The target was a SHOCT domain-containing protein from an unclassified Mycobacterium.

Target sequence: MFGIGGRRLERKLRGQGRAAMATVLSTRRTMSGLYKTNDPFYQTPPTQATPDLWAMTVRVQPQNAPAFEARIEAWLWEAERPWLNTVVAVLYDPSDQHKVILDRSPEAQNAARQATFAMRERWLEEQARSPVDRLTELMNLRDRGELTADEYEAQKRKLLGQ

Starting minibinder sequence: MSRDVQRKRLEDGSEIVKRRIGDYTFVLIPNDGSYLVVALGPLGEPVQSARVDEEQARRVVEMLERAETAEEMFDLIDELEE

The predicted pose of the binder on its target:
Amino acid sequence: MFGIGGRRLERKLRGQGRAAMATVLSTRRTMSGLYKTNDPFYQTPPTQATPDLWAMTVRVQPQNAPAFEARIEAWLWEAERPWLNTVVAVLYDPSDQHKVILDRSPEAQNAARQATFAMRERWLEEQARSPVDRLTELMNLRDRGELTADEYEAQKRKLLGQ
Amino acid sequence: MSRDVQRKRLEDGSEIVKRRIGDYTFVLIPNDGSYLVVALGPLGEPVQSARVDEEQARRVVEMLERAETAEEMFDLIDELEE
Repeated sequence: MFGIGGRRLERKLRGQGRAAMATVLSTRRTMSGLYKTNDPFYQTPPTQATPDLWAMTVRVQPQNAPAFEARIEAWLWEAERPWLNTVVAVLYDPSDQHKVILDRSPEAQNAARQATFAMRERWLEEQARSPVDRLTELMNLRDRGELTADEYEAQKRKLLGQ
Repeated sequence: MSRDVQRKRLEDGSEIVKRRIGDYTFVLIPNDGSYLVVALGPLGEPVQSARVDEEQARRVVEMLERAETAEEMFDLIDELEE
């Protein structure tokens, strides 16, 4: 499916835009399809499911420029919906940062998925490492005589959530 | 001139305007504090849209009443994306 709601912008950015990764900061579904069973004015039965309109705010990270925030609206299938704190691939206009679209090429989507996994792994490693690093520091302070045994045990319990 | 523009008033007093031109259906609908103009393809799928303010929405209604071809509506929607 080509870009919905932005044919002119999509054509420009596919030809002249710059690629970047962006982190999803917020998402909201602003319209569920245009058909509704209890509204005969919209009751055009689809032959298949239709996408919904999603609004998102993203933090775009250009390769050699400062990050910036942008808003994207796009018609997306449920499987394509943006999720908070994931990475999506984008195309943007370096001369007008409000002009940003999703890069839906298979290569860009795969790179964004890999970046999401890498970000998640770093987060998990930091969670696991932080308590261990702090405990090591407490042990070093005790061993140097800068904490008593009682002080060490109290701090250890606090650090370990007990 | 028999252009079949359909209108529906919502409970809040706002209005939805719809017209079929060829294989496409164009809808202007209040949404999220402003308006959307949406082009629907033959299967009811959205193929283009733009978010517009109230003044631009009036331009959309005027074009829905006057357009002879779907391309005229697509051209307007492209312009309104800017």

All structures and binding outcomes described here were computed predictions, not measurements.

Trial 1 introduced R3→S, N31→S, S49→A and F74→L into the starting design, the first parent. Binder N31 had hydrogen-bonded to the backbone of target T30 and S49 to target W75, while F74 lay against target R7 and R3 made no stable contact. When binding was modelled, the replacements hurt it severely. No reliable complex emerged, possibly because side chains at three contact points had been shortened together.

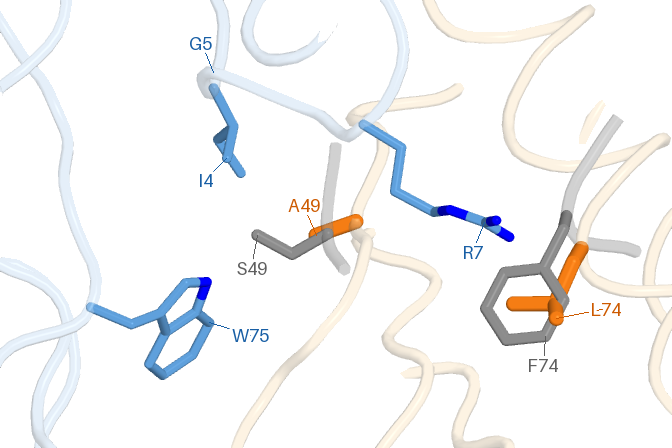
S49→A and F74→L near target I4, G5, R7 and W75, with old side chains gray, new ones orange and target residues blue. Throughout, dashed lines are the polar contacts of just the one model drawn; only those that persist from model to model count as bonds in the text.

Trial 2 combined K18→I, V27→S, R51→K and D78→N. Binder R51 and D78 had formed salt bridges with target E73 and R7, respectively, K18 had bonded to the backbone of target F41, and V27 had no regular partner. Predicted binding was greatly impaired, and the binder could not be placed with confidence. Asparagine lacks aspartate's charge and lysine lacks arginine's forked head, so both bridges may have suffered.

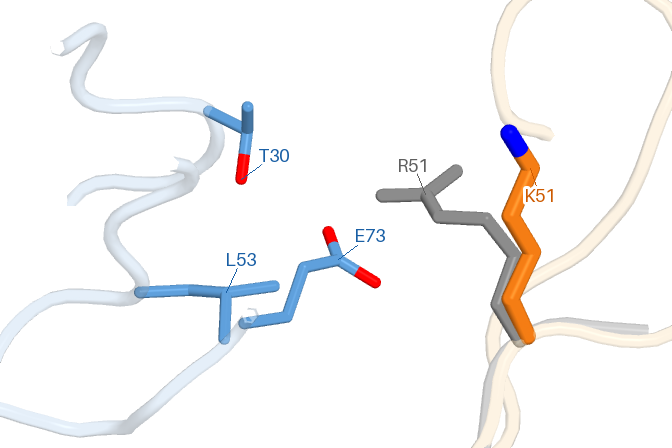
R51→K overlaid on the parent's pose, near target T30, L53 and E73.

Trial 3 made K8→L, N31→S, L40→Y and M63→R. Binder K8 had paired with target D39, N31 had engaged target T30 and M31, and L40 had touched target L34; M63 lay outside the interface. Recognition of the target was predicted to deteriorate. Binder L8 met target P40, but S31 and Y40 only grazed the target, and I16 lost target F41 and Y42. Losing both polar bonds and nonpolar packing probably outweighed a new bridge from binder E82 to target R8.

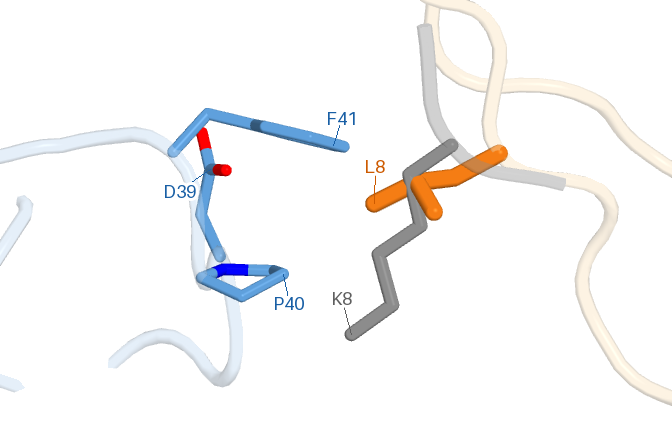
K8→L near target D39, P40 and F41.

Trial 4 comprised I29→T, P46→L, R51→Q and E82→Q. Binder I29 had rested on target M31 and Y42, and P46 on target P51 and W75, while R51 and E82 paired with target E73 and K99. The computed result was a large loss of binding, with no dependable pose. Neutralizing two salt-bridging residues while altering two packing residues offered several possible causes.

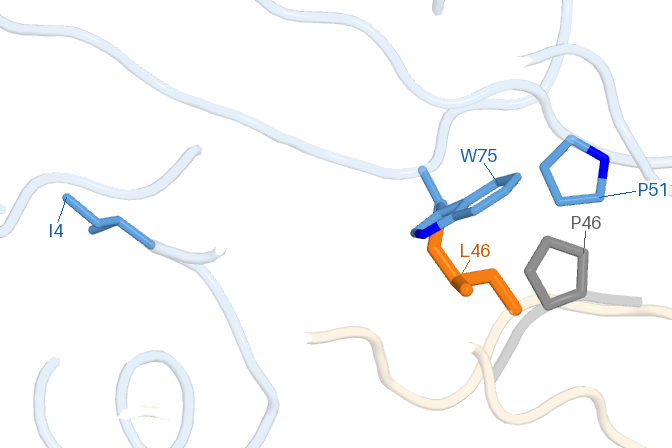
P46→L near target I4, P51 and W75.

Trial 5 placed Q48→N and A50→V in the binder's fifth strand, where Q48 had leaned on target R7 and A50 had no lasting contact. The pair was predicted to bind more tightly and became the parent. Binder N48 hydrogen-bonded to the backbone of target R7, V50 brushed target I4 to G6, and S49 gained a backbone-to-backbone bond with target G6. The shorter amide may have let the strand approach this glycine-rich segment, whose backbone is easily reached, although valine could also have contributed.

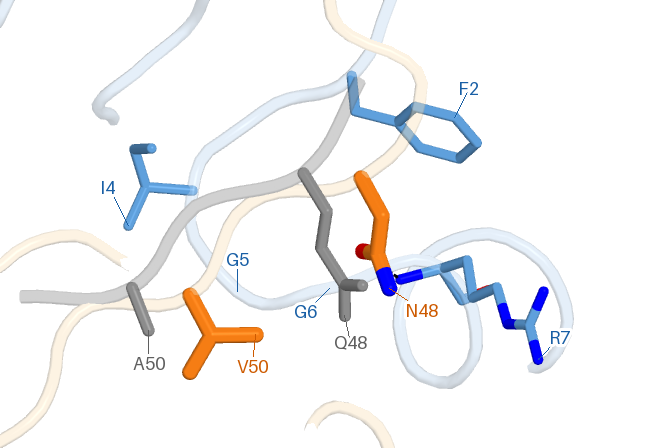
Q48→N and A50→V near target F2, I4, G5, G6 and R7.

Trial 6 paired L36→N with E79→M. Binder L36, in the fourth strand, had contacted target I4, and E79 had skimmed target R8. In short, the variant was predicted to bind about as well as the parent, which was kept. The pose shifted, binder N36 hydrogen-bonded to target E73, and M79 remained marginal. A polar contact apparently compensated for a nonpolar one.

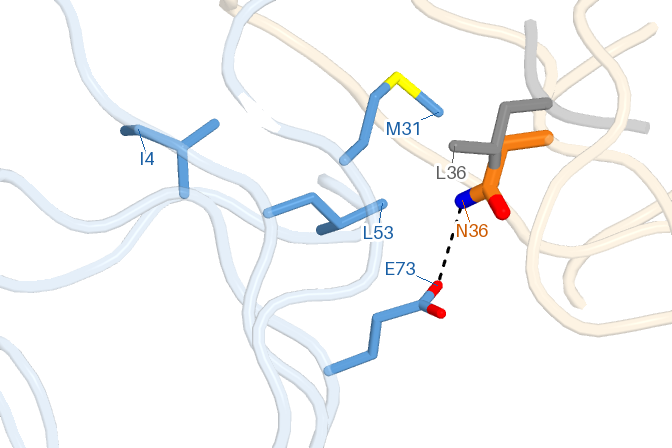
L36→N near target I4, M31, L53 and E73.

Trial 7 made N31→M and D78→Q. Binder N31 had bonded to the backbone of target T30, and D78, in the second helix, had engaged target R7 and R8. Modelling indicated that the pair badly hurt binding, leaving no credible complex. Methionine cannot reproduce an amide's hydrogen bonds, and glutamine offers arginine no opposite charge, so either could have been responsible.

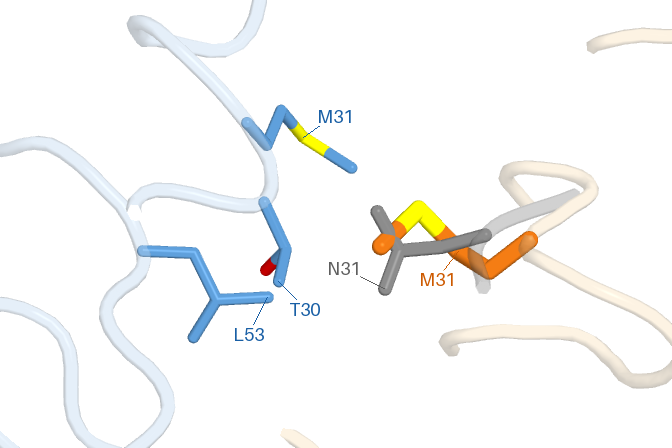
N31→M overlaid on the parent's pose, near target T30, M31 and L53.

Trial 8 combined I16→R, N31→S, L43→D and N48→Q. Binder N31 and N48 had bonded to the target backbone at T30 and R7, whereas I16 only grazed target N38, and L43 target T47 and Q48. In predicted binding, the variant was impaired. Binder R16 paired with target D39 and D43 bonded to target T47, but both asparagine bonds disappeared, as did the link from S49 to target G6. The backbone contacts seemed worth more than the additions.

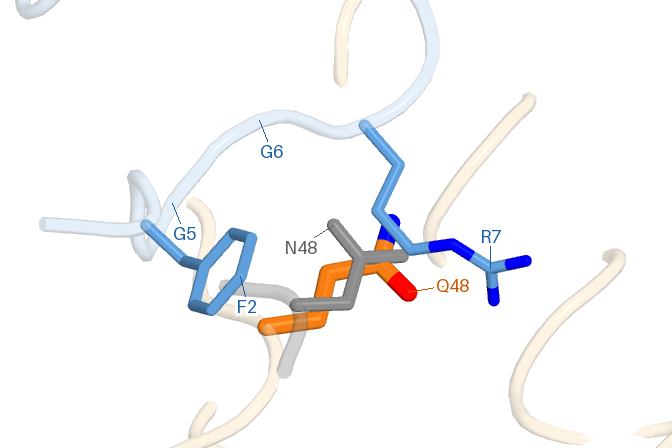
N48→Q near target F2, G5, G6 and R7.

Trial 9 introduced K18→V, D32→W, N48→A and E79→Q. Binder D32 had bridged target R28 and R71, N48 had bonded to target R7, E79 had brushed target R8, and K18 now lacked a partner. Recognition was predicted to decline. Binder W32 lay on target R28 and bonded to the T30 backbone, and V18 reached target F41. The likely costs were the lost bridges and, as in trial 8, the bonds to target G6 and R7 that vanished alongside N48.

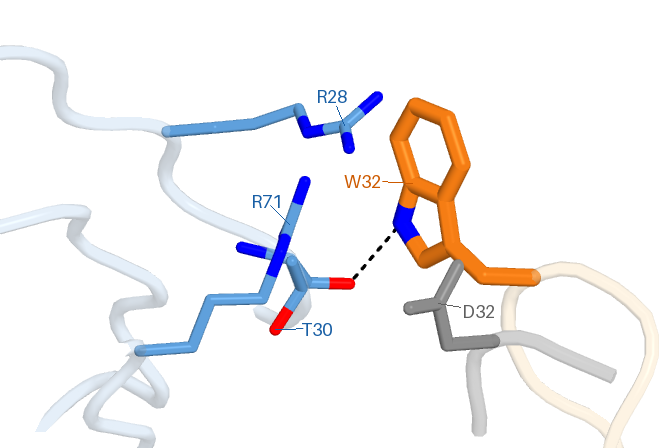
D32→W near target R28, T30 and R71.

Trial 10 comprised V38→L, P46→E, R51→Q and D78→S. Binder V38 and P46 had both touched target W75, while R51 and D78 paired with target E73 and R7. The prediction was a heavy loss of binding, without a trustworthy pose. The same two salt-bridging residues had been replaced in trial 2, making them plausible causes, though crowding near target W75 was also possible.

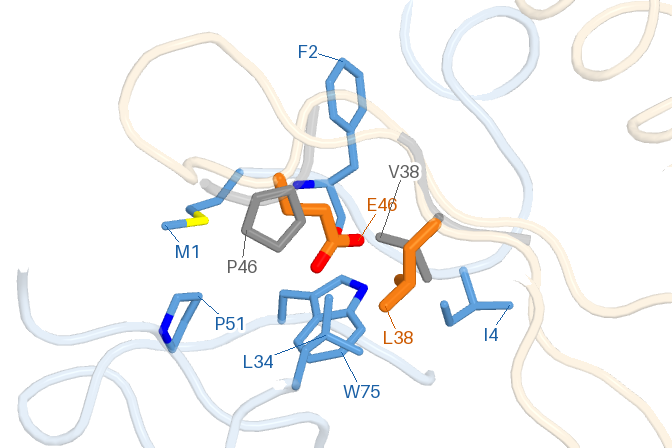
P46→E and V38→L overlaid on the parent's pose, near target L34, P51 and W75.

Trial 11 made D32→E and V50→Y. Binder D32, in a loop, had bridged target R28 and R71 but sat near the like-charged target E73; V50 had only skimmed target I4 to G6. Tighter binding was predicted, and both replacements were carried forward. Binder E32 kept the bridge to target R28 and touched T30, Y50 lay against target G5 and G6, and R51 gained contact with target I4. Relief of repulsion, a flat ring covering exposed backbone, or both could explain the gain.

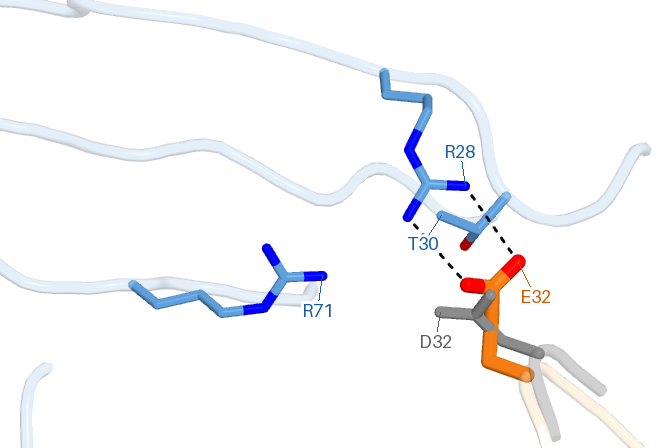
D32→E near target R28, T30 and R71.

Trial 12 paired S49→H with Y50→I. Binder S49 had nestled against target F2 and I4 while bonding to G6 and W75, and Y50 had covered target G5 and G6. Overall, the modelled variant bound worse. Binder H49 preserved both hydrogen bonds but lost target F2 and I4, and I50 scarcely reached target G6. Poorer packing against the target's N-terminal loop was the likely cause.

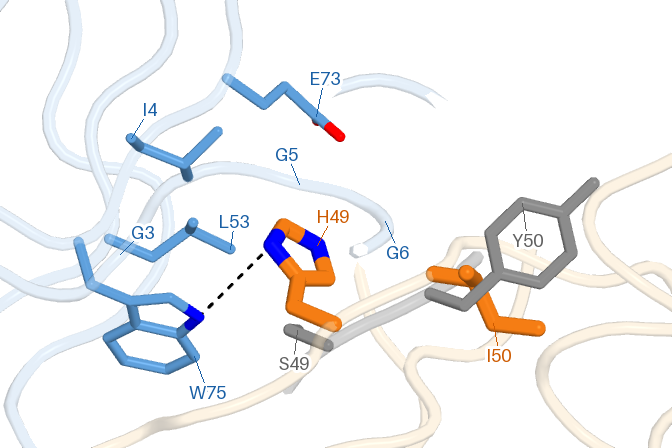
S49→H and Y50→I near target I4, G5, G6 and W75.

Trial 13 combined I29→K, N31→Y, E32→T and R51→Y. Binder I29 had rested on target M31 and L34, N31 had bonded to target T30, and E32 and R51 had paired with target R28 and E73. Evaluated computationally, the set greatly harmed binding, and no reliable arrangement was found. It presumably put a charge against a nonpolar patch while removing two salt bridges.

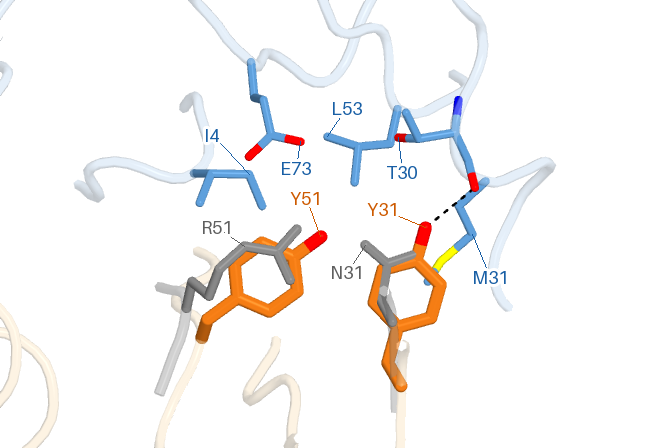
N31→Y and R51→Y near target I4, T30, M31, L53 and E73.

Trial 14 introduced L36→P, V47→L, R51→I and E71→W. Binder L36 and R51 had touched target I4, with R51 also bridging to target E73; V47 had grazed target F2, and E71 had no stable contact. Binding was severely impaired in the prediction, and the placement was uncertain. Proline may have distorted the fourth strand, and isoleucine could not sustain the salt bridge.

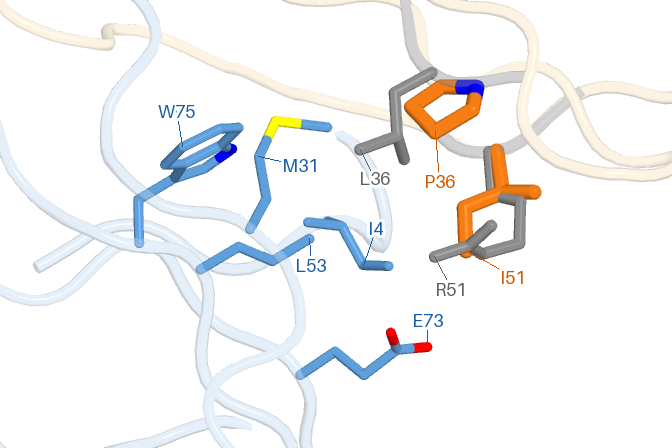
R51→I and L36→P overlaid on the parent's pose, near target I4, L53 and E73.

Trial 15 made S49→L and E81→T. Binder S49 had sat among target F2, I4, G6 and W75, and E81, in the second helix, had hydrogen-bonded to the backbone of target R7, R8 and L9. Recognition was predicted to deteriorate sharply, with no convincing complex. Leucine lacks serine's hydroxyl, and threonine was probably a poor substitute for a long acidic side chain at the start of a target helix, but the effects were not separated.

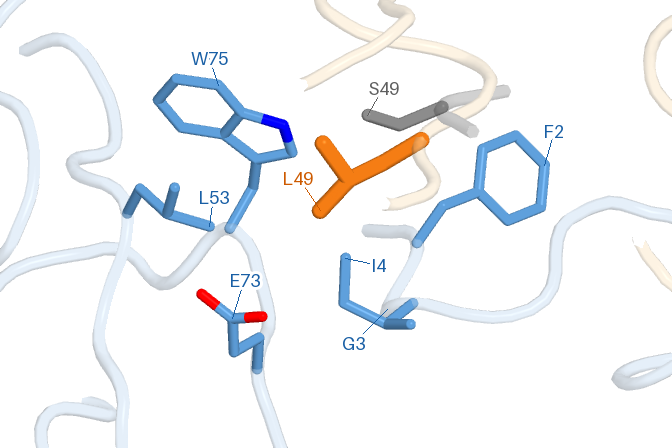
S49→L near target F2, G3, I4 and W75.

Trial 16 paired R7→T with P46→E. Binder R7 had brushed target F41, and the loop residue P46 had lain against target P51 and W75. The computed verdict was essentially no change, and the parent was retained. In a shifted pose, binder E46 still touched target W75, bonded to target Y35 and paired with target K36, while T7 made no lasting contact. The new polar bonds may have offset lost packing.

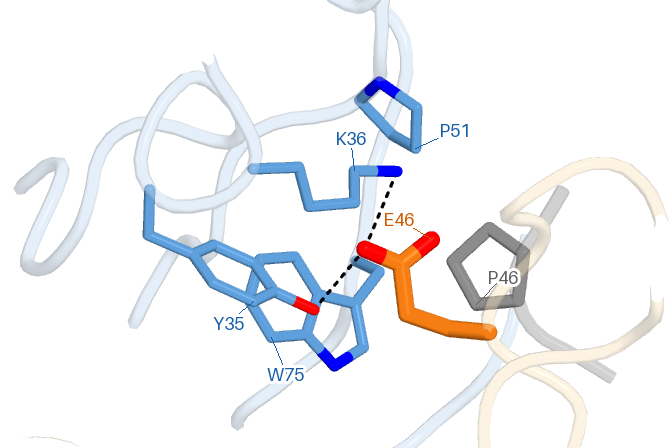
P46→E near target Y35, K36, P51 and W75.

Trial 17 comprised L10→F, I29→V, G44→N and L80→F. Of these binder residues, only I29 had made consistent contact, with target M31 and L34. The variant was expected from the model to bind more tightly, and it became the parent. Binder V29 kept both partners and added target T37, while N44 reached target Q48 and T50. The broader interface may have helped; neither phenylalanine engaged the target, so contacts could not explain any contribution from them.

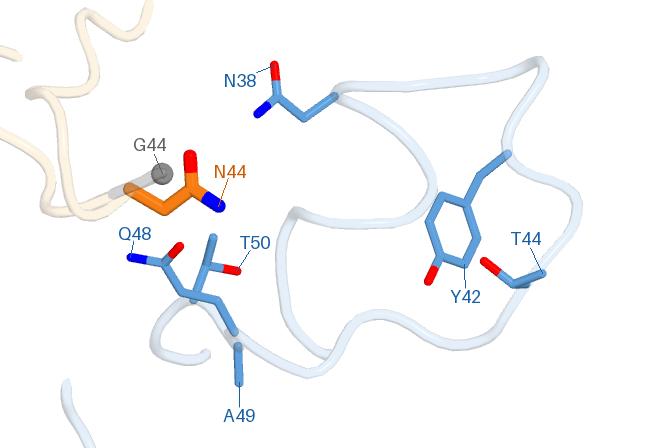
G44→N near target Q48, A49 and T50.

Trial 18 made T25→D and Y50→V. Binder T25 had no regular partner, and Y50 had rested on target G5. Put simply, predicted binding was worse, and the parent was kept. Binder D25 only grazed target Y42, V50 made glancing contact with target I4 to G6, and E82 lost its packing against target R8. As in trial 12, a branched aliphatic residue seemed to cover the glycines less well than tyrosine, although neither trial changed position 50 alone.

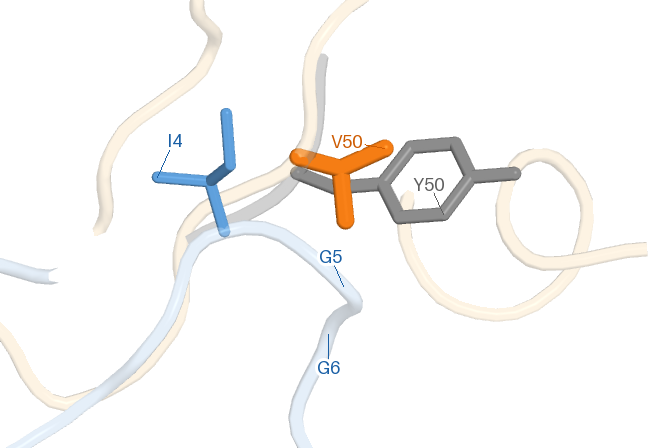
Y50→V near target I4, G5 and G6.

The best design came from trial 17 and was predicted to bind far better than the start. It carried L10→F, I29→V, D32→E, G44→N, Q48→N, A50→Y and L80→F.

Final sequence: MSRDVQRKRFEDGSEIVKRRIGDYTFVLVPNEGSYLVVALGPLNEPVNSYRVDEEQARRVVEMLERAETAEEMFDLIDEFEE

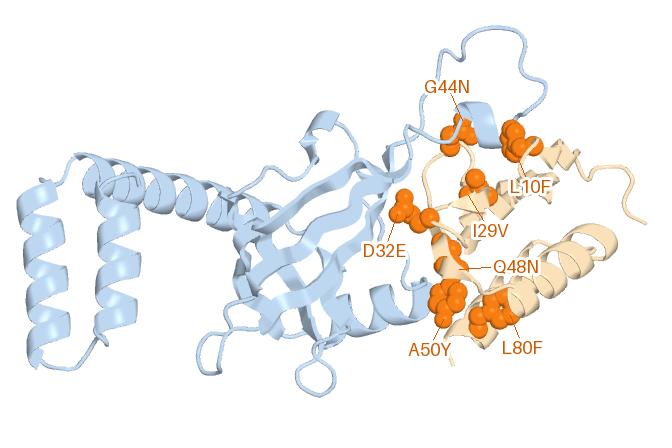
The final complex, with the target pale blue, the binder pale orange and side chains that differ from the start as orange spheres.

The predictions favored a binder that gripped the target's N-terminal backbone, using asparagine at position 48, a small polar serine at 49, an aromatic ring at 50 and glutamate at 81. They also favored complementary charges, with binder R51 facing target E73, D78 facing target R7 and E32 facing target R28, together with an amide at binder position 31 for the backbone of target T30. Nonpolar binder residues at 29, 38 and 40 covered target M31, L34 and W75, and binder N44 extended the edge of the interface.

Binder positions 36 and 46 tolerated polar residues that found new partners, but without predicted benefit. The predictions disfavored every variant that replaced binder N31, N48, S49, R51 or D78, and argued against trading bonds to the target backbone for scattered new contacts. Because replacements always came in groups, these preferences for individual positions remained inferences.